A phenylalanine, set among loops with isoleucines and histidines nearby, is the centerpiece of this site on acyl-ACP:UDP-N-acetylglucosamine O-acyltransferase from Enterobacterales. The binder was a 122-residue nanobody. Every structure and effect described here was predicted, and none was measured.

Target sequence: MIDKSAFIHPTAIVEDGAVIGANAHIGPFCIVGPQVEIGEGTVLKSHVVVNGQTKIGRDNEIYQLPPSVK

Starting nanobody: QVQLVESGGGSVQPGGSLRLSCVVSGYTSGIKAMGWFRQVPGKGLEWVSGIRVSNGNTYYADSVKGRFTISQDNAKNTVYLQMNSLKPEDTAMYYCAALRLRISDDDYSMYWGKGTQVTVSS

In silico complex, binder last:
């Protein structure tokens, strides 16, 4: 269930079954799996992958670490 | 497996232009988005631009709107980034990325190219 006030960038994937709270922001190239819950106001910046049975609370700011450079 | 090969990087003066190419190969069924990221030394990876594959719509970070244009050629499995009016702050390693739908229940795949360097200096 995705709250109507949440923003999901068109390049993100939010799988059926995910729960997205009010005013959450799912940035570009993010993946949110079907058993994931994203709390109110939480921001996934970009290229964040959240999978598994994961619940992220309210008002967090989540970013993925950069890939290793050789 | 999805493989991404970037090309087109190089050195240019401020105000110049470059066109990056990203050739996509392998098992491309299920790709939902293609795009470009960049990494400036001393900073994290920054999203630059992307295409939603289902409809071809394009999207840009505020810092590049009006200067950069992403496009695709589906017949060639290639994504381009036209970079105009380049500034020294655009200097970065540019990575092509593909966001792919799961092949199995426990696999989400984001694929990255090796990167192509863009250097803008006088």
């Amino acid at each position: 269930m995705i709250d109507k006030s949440a923003f999901i960038h068109p390049t993100a994937i939010v799988e059926d079954g995910a729960v997205i709270g009010a005013n959450a922001h799912i940035g570009p190239f993010c993946i949110v799996g079907p058993q994931v819950e994203i709390g109110e106001g939480t921001v996934l910046k970009s290229h964040v992958v959240v999978n598994g049975q994961t619940k992220i609370g309210r008002d967090n700011e989540i970013y993925q670490l950069p890939p290793s450079v050789k | 497996q999805v493989q991404l090969v970037e090309s087109g990087g190089g050195s240019v003066q401020p105000g110049g232009s470059l066109r990056l190419s990203c050739v996509v190969s392998g098992y491309t069924s299920g790709i939902k988005a293609m795009g470009w990221f960049r990494q400036v030394p001393g900073k994290g990876l920054e999203w630059v631009s992307g295409i939603r594959v289902s409809n071809g719509n394009t999207y840009y970070a505020d810092s590049v709107k009006g200067r950069f244009t992403i496009s695709q050629d589906n017949a060639k499995n290639t994504v381009y980034l036209q970079m105009n009016s380049l500034k020294p702050e655009d200097t970065a390693m540019y990575y092509c990325a593909a966001l792919r739908l799961r092949i199995s229940d426990d696999d989400y795949s984001m694929y990255w190219g090796k990167g192509t360097q863009v250097t803008v200096s006088s």

Numbering runs sequentially along each chain, not by an antibody scheme. At the start, binder A33, F37, W47, L99 and M110 surrounded that phenylalanine, target F29. Binder Y59 lay against target H9, P10 and T11, while binder R102 formed a salt bridge with target E15. Each round applied swaps to the baseline, the best nanobody so far.

Round 1 tried D107->E + Y108->L in CDR3, and predicted affinity was about unchanged. Position 107 made no lasting contact in either form. Y108 had hydrogen-bonded to target E15 and leaned on target I31, whereas leucine did neither, suggesting those contacts were dispensable here. The starting design remained the baseline.

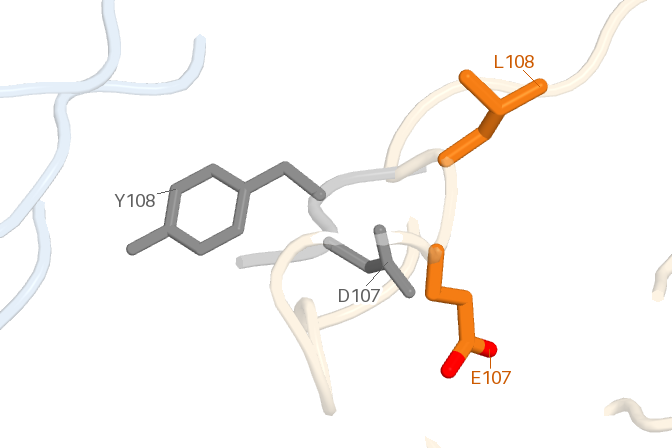
D107->E + Y108->L, with the old binder overlaid on the new pose, old side chains gray and new ones orange; target residues, blue in other close-ups, are too distant to appear. Only one of the repeated predictions is pictured each time, with dashes for its possible hydrogen bonds; some don't hold up in repeat predictions, and the text doesn't count them.

In round 2, S109->E + M110->L came out ahead in the prediction. Within CDR3, E109 only grazed target I31, but L110 kept methionine's contacts with target F29 and H47 and added target I31 and V49. Branched leucine probably fitted this largely hydrophobic patch better, although neither swap was tested alone. Binder K32 lost touch with target I13. The pair became the baseline.

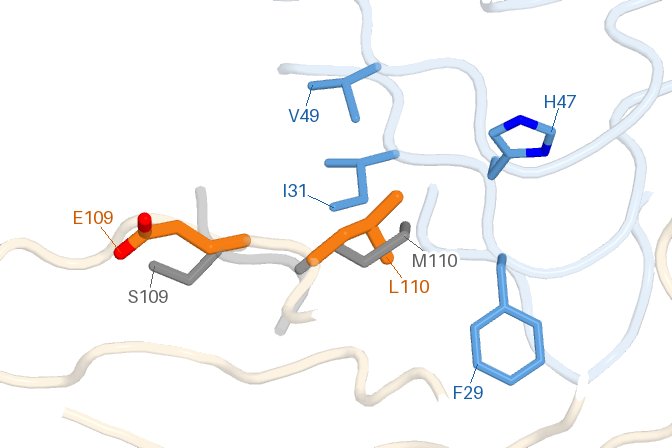
S109->E + M110->L beside target F29, I31, H47 and V49.

Round 3, G35->N + Y108->Q, gave a far poorer predicted binder. No reliable pose emerged, so contacts cannot explain the result. Y108 had covered target I13, E15 and I31, and G35 in CDR1 had brushed target F29, where a side chain may not fit.

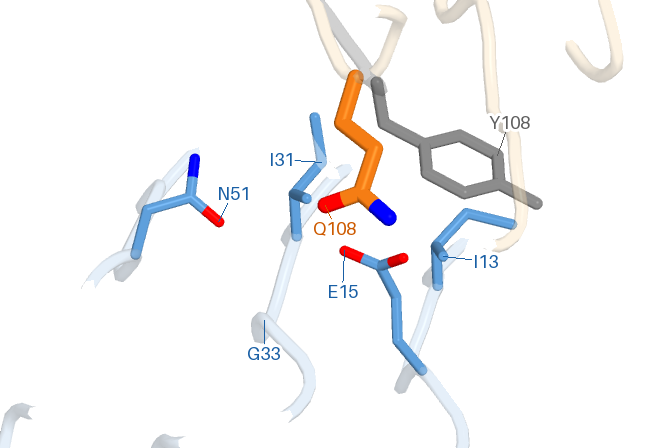
Y108->Q overlaid on the baseline pose, near target I13, E15, I31 and N51.

With Y59->F + L110->M in round 4, the modelled interaction got much weaker. In CDR2, F59 still lay against target H9, P10 and T11 without the hydroxyl. M110 reached only target F29, and binder A33 lost target T11. The contacts point toward the loss of leucine, though the hydroxyl may also have mattered.

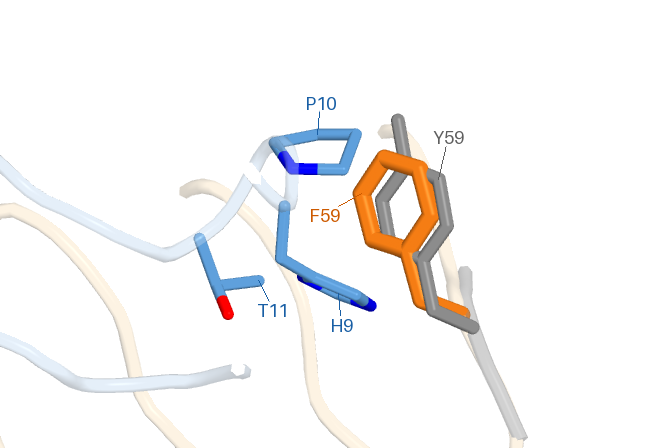
Y59->F beside target H9, P10 and T11.

Round 5 introduced Y59->V + Y108->E, and predicted affinity decreased. The shorter V59 held target H9 and P10 but not T11. E108 left the surface, perhaps repelled by the like charge of target E15. Binder L110 also lost target I31, and new contacts from binder K32, L101 and E109 did not compensate.

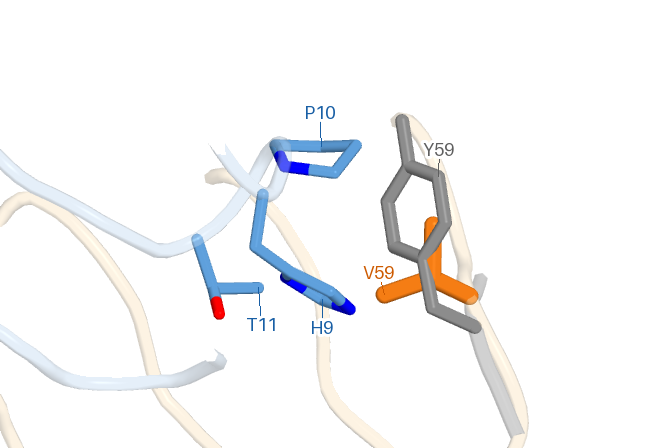
Y59->V beside target H9, P10 and T11.

In round 6, M34->T + L99->I + Y108->P produced a better predicted binder. In CDR3, I99 kept target I13, F29 and I31 and added target A12, while P108 preserved tyrosine's packing against target I13, E15 and I31. Position 34 in CDR1 still only skimmed target F29. Binder K32 gained a hydrogen bond to the backbone of target A12, binder L101 met target I13, and binder R102 settled against target E15. Proline and the beta-branched isoleucine may have steadied the loop, but the credit cannot be divided. All three swaps joined the baseline.

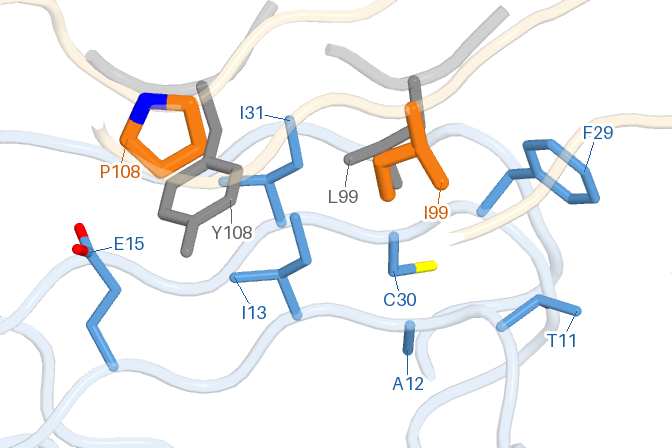
L99->I + Y108->P with target A12, I13, E15, F29 and I31.

Round 7, G50->I + I99->V + R102->N, came out far behind in the prediction. I50 in CDR2 pressed against target T11 and F29, V99 lost target A12 and I13, and neutral N102 gave up the salt bridge to target E15. The binder also shifted, possibly to accommodate the bulk at 50.

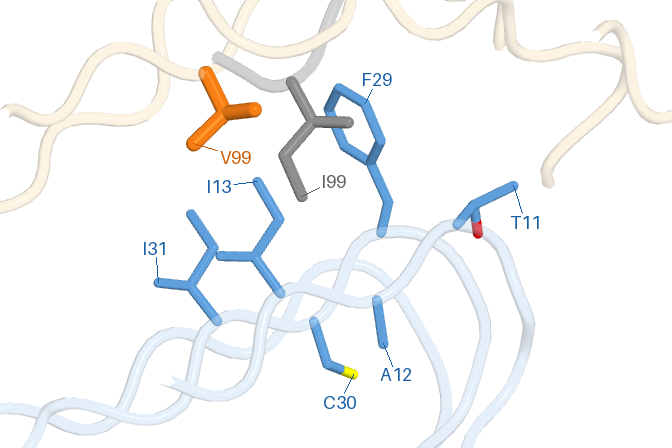
I99->V with target A12, I13, F29 and I31.

After A33->I + A98->K in round 8, the modelled interaction got weaker. I33 in CDR1 additionally reached target I13, while K98 in CDR3 found no steady partner. Binder K32 lost its hydrogen bond and binder Y59 lost target H9, so the larger side chains may have unsettled existing contacts.

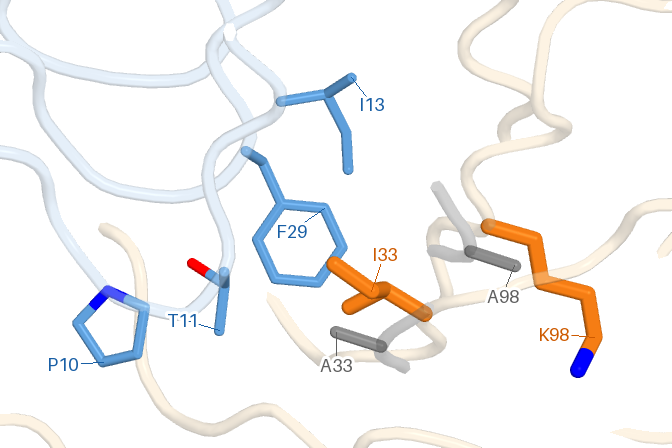
A33->I + A98->K near target P10, T11, I13 and F29.

Round 9 tested I99->L + L110->V, and predicted affinity decreased sharply. L99 touched the same residues as isoleucine had. V110, however, lost target H47 and V49 and merely grazed target F29 and I31, suggesting that valine was too short for this patch.

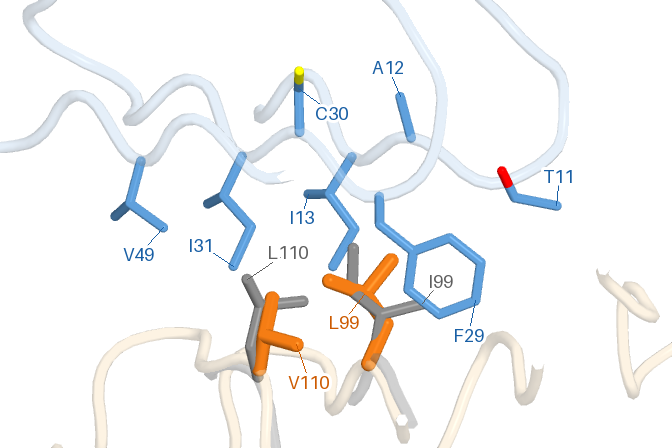
I99->L + L110->V with target A12, I13, F29, I31 and V49.

T34->I + I99->L + P108->W, in round 10, made a much poorer predicted binder. I34 remained peripheral, L99 lost target A12, and W108 covered the same residues as proline. Binder L101 left target I13 and binder R102 lost its salt bridge, consistent with a rearranged CDR3.

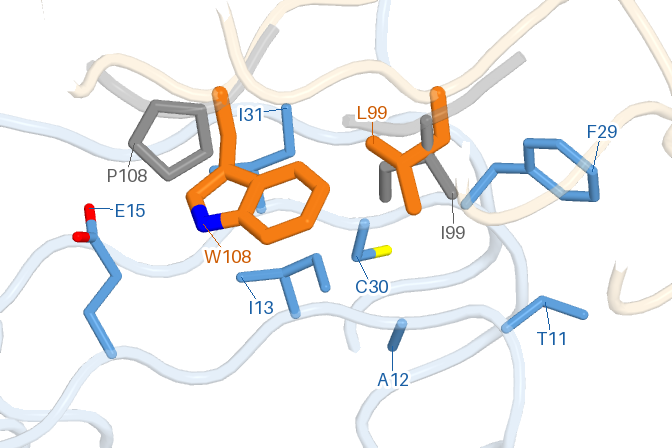
I99->L + P108->W with target A12, I13, E15, F29 and I31.

Round 11 combined A33->T + I99->R + R102->V, and the modelled interaction got far weaker. T33 kept alanine's partners. R99 hydrogen-bonded to the backbone of target F29 but lost target A12 and I13, V102 let go of target E15, and the pose moved. The new bond apparently could not offset a broken salt bridge and a charge placed on a nonpolar surface.

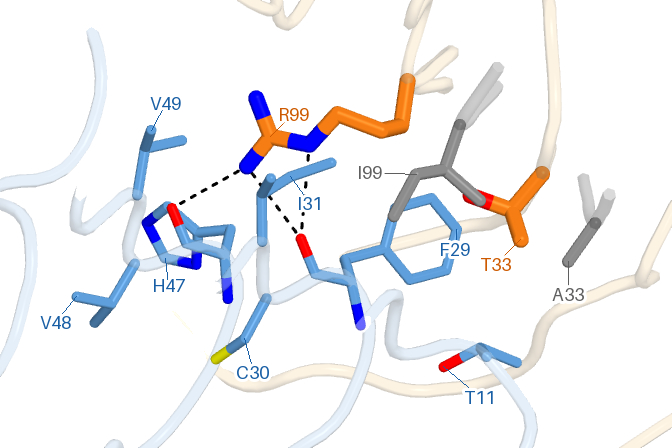
A33->T + I99->R near target T11, F29, I31, H47 and V49.

In round 12, A98->W + L110->F fell well behind in the prediction. W98 made no stable contact despite its size. F110 retained target F29 and H47 but lost target I31 and V49, and binder K32 lost its hydrogen bond. Rigid rings may fit these positions poorly.

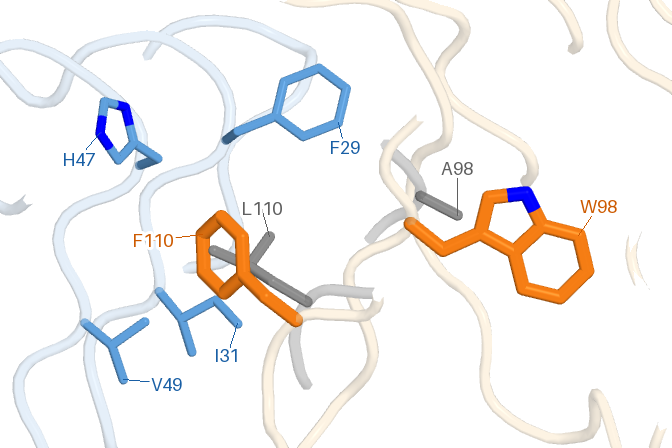
A98->W + L110->F near target F29, I31, H47 and V49.

With K32->R + I99->A + R102->I in round 13, predicted affinity decreased. R32 in CDR1 traded the hydrogen bond for contact with target I13, and the small A99 lost target A12 and I13. I102 could not form a salt bridge, but it made a backbone hydrogen bond with target E15 and packed against target E15, I31 and N51, which may have softened the loss.

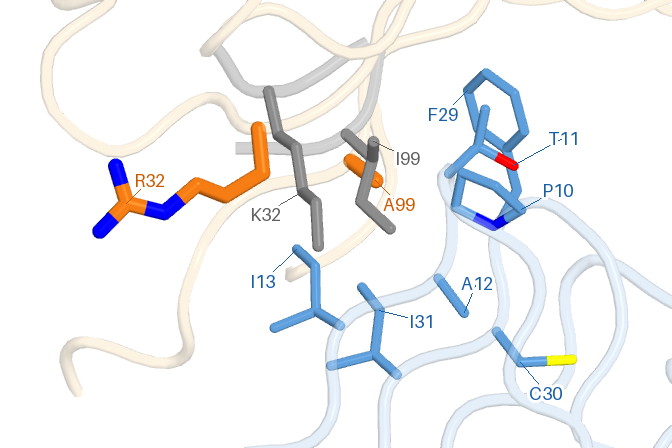
K32->R + I99->A with target A12, I13, F29 and I31.

Round 14, G50->R + I99->N + D107->E, yielded a far poorer predicted binder. The complex could not be modelled with confidence, so any explanation is tentative. Arginine replaced a glycine next to target F29, and polar asparagine replaced a central hydrophobic contact. D107 had only brushed target N51.

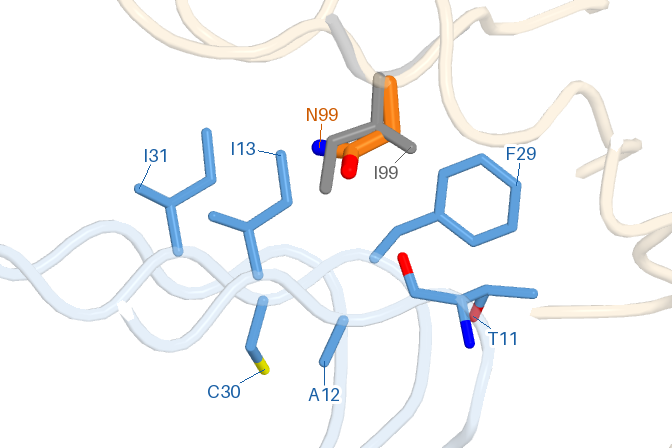
I99->N overlaid on the baseline pose, near target A12, I13, F29 and I31.

Under K32->R + R102->V + E109->Y in round 15, the modelled interaction got much weaker. R32 again exchanged its hydrogen bond for target I13, V102 lost target E15, and Y109 only skimmed target I31. Binder L110 also slipped off target F29. Losing the polar anchors plausibly loosened the surrounding packing.

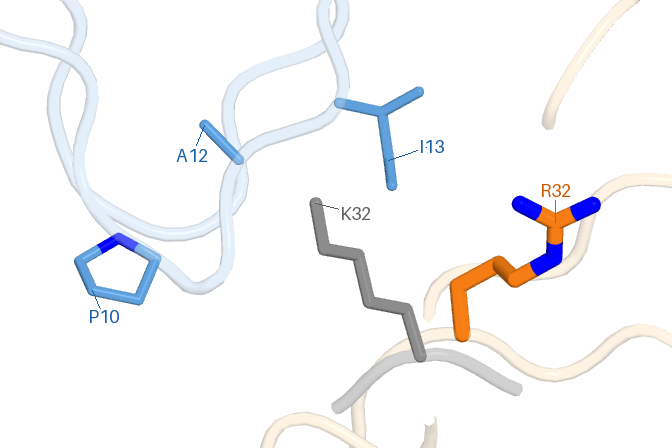
K32->R beside target P10, A12 and I13.

Round 16 tried A33->V + G35->E + P108->V, which came out far behind in the prediction. There was no trustworthy pose from which to read contacts. As in round 3, binder G35 had gained a side chain near target F29, though enlarging binder A33 or removing the proline could also have contributed.

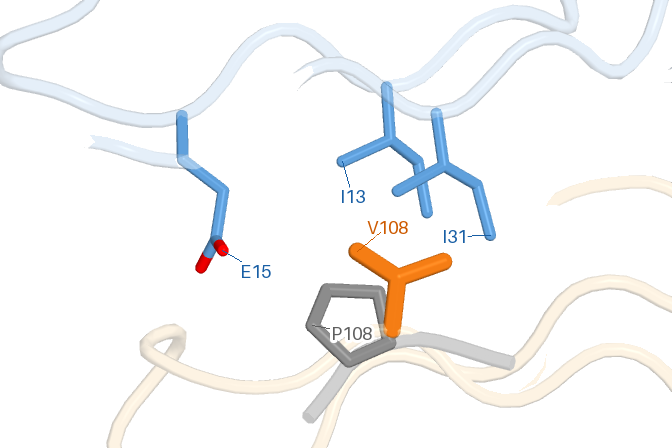
P108->V overlaid on the baseline pose, near target I13, E15 and I31.

The best design was the round 6 baseline, carrying M34->T + L99->I + Y108->P + S109->E + M110->L. It was a far better predicted binder than the start, with a confidently modelled interface.

Final nanobody: QVQLVESGGGSVQPGGSLRLSCVVSGYTSGIKATGWFRQVPGKGLEWVSGIRVSNGNTYYADSVKGRFTISQDNAKNTVYLQMNSLKPEDTAMYYCAAIRLRISDDDPELYWGKGTQVTVSS

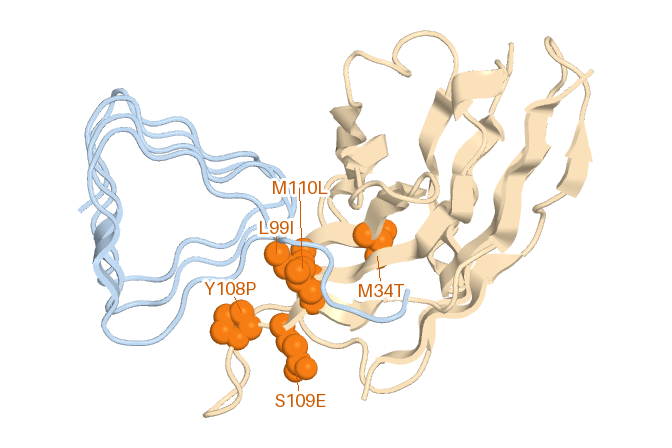
The final complex, with the target pale blue, the binder pale orange and side chains that differ from the start as orange spheres.

Against this target, the predictions favor medium-sized, branched hydrophobic side chains around target F29: isoleucine at binder 99, also spanning target A12, I13 and I31, and leucine at binder 110, also spanning target I31, H47 and V49. They favor proline at binder 108, along with polar anchors from binder K32 to the backbone of target A12 and from binder R102 to target E15. Binder Y59 supplied an aromatic ring against target H9, P10 and T11. The nanobody's framework residues F37, L45, W47, Y95 and W112 also made contact but were never varied.

The predictions disfavor replacing binder G35 or G50, enlarging binder A33 or A98, shrinking 99 or making it polar, putting valine, methionine or phenylalanine at 110, and removing the charge at 102. Because swaps always came in groups, each preference is an inference, but together they favor close fit over added bulk.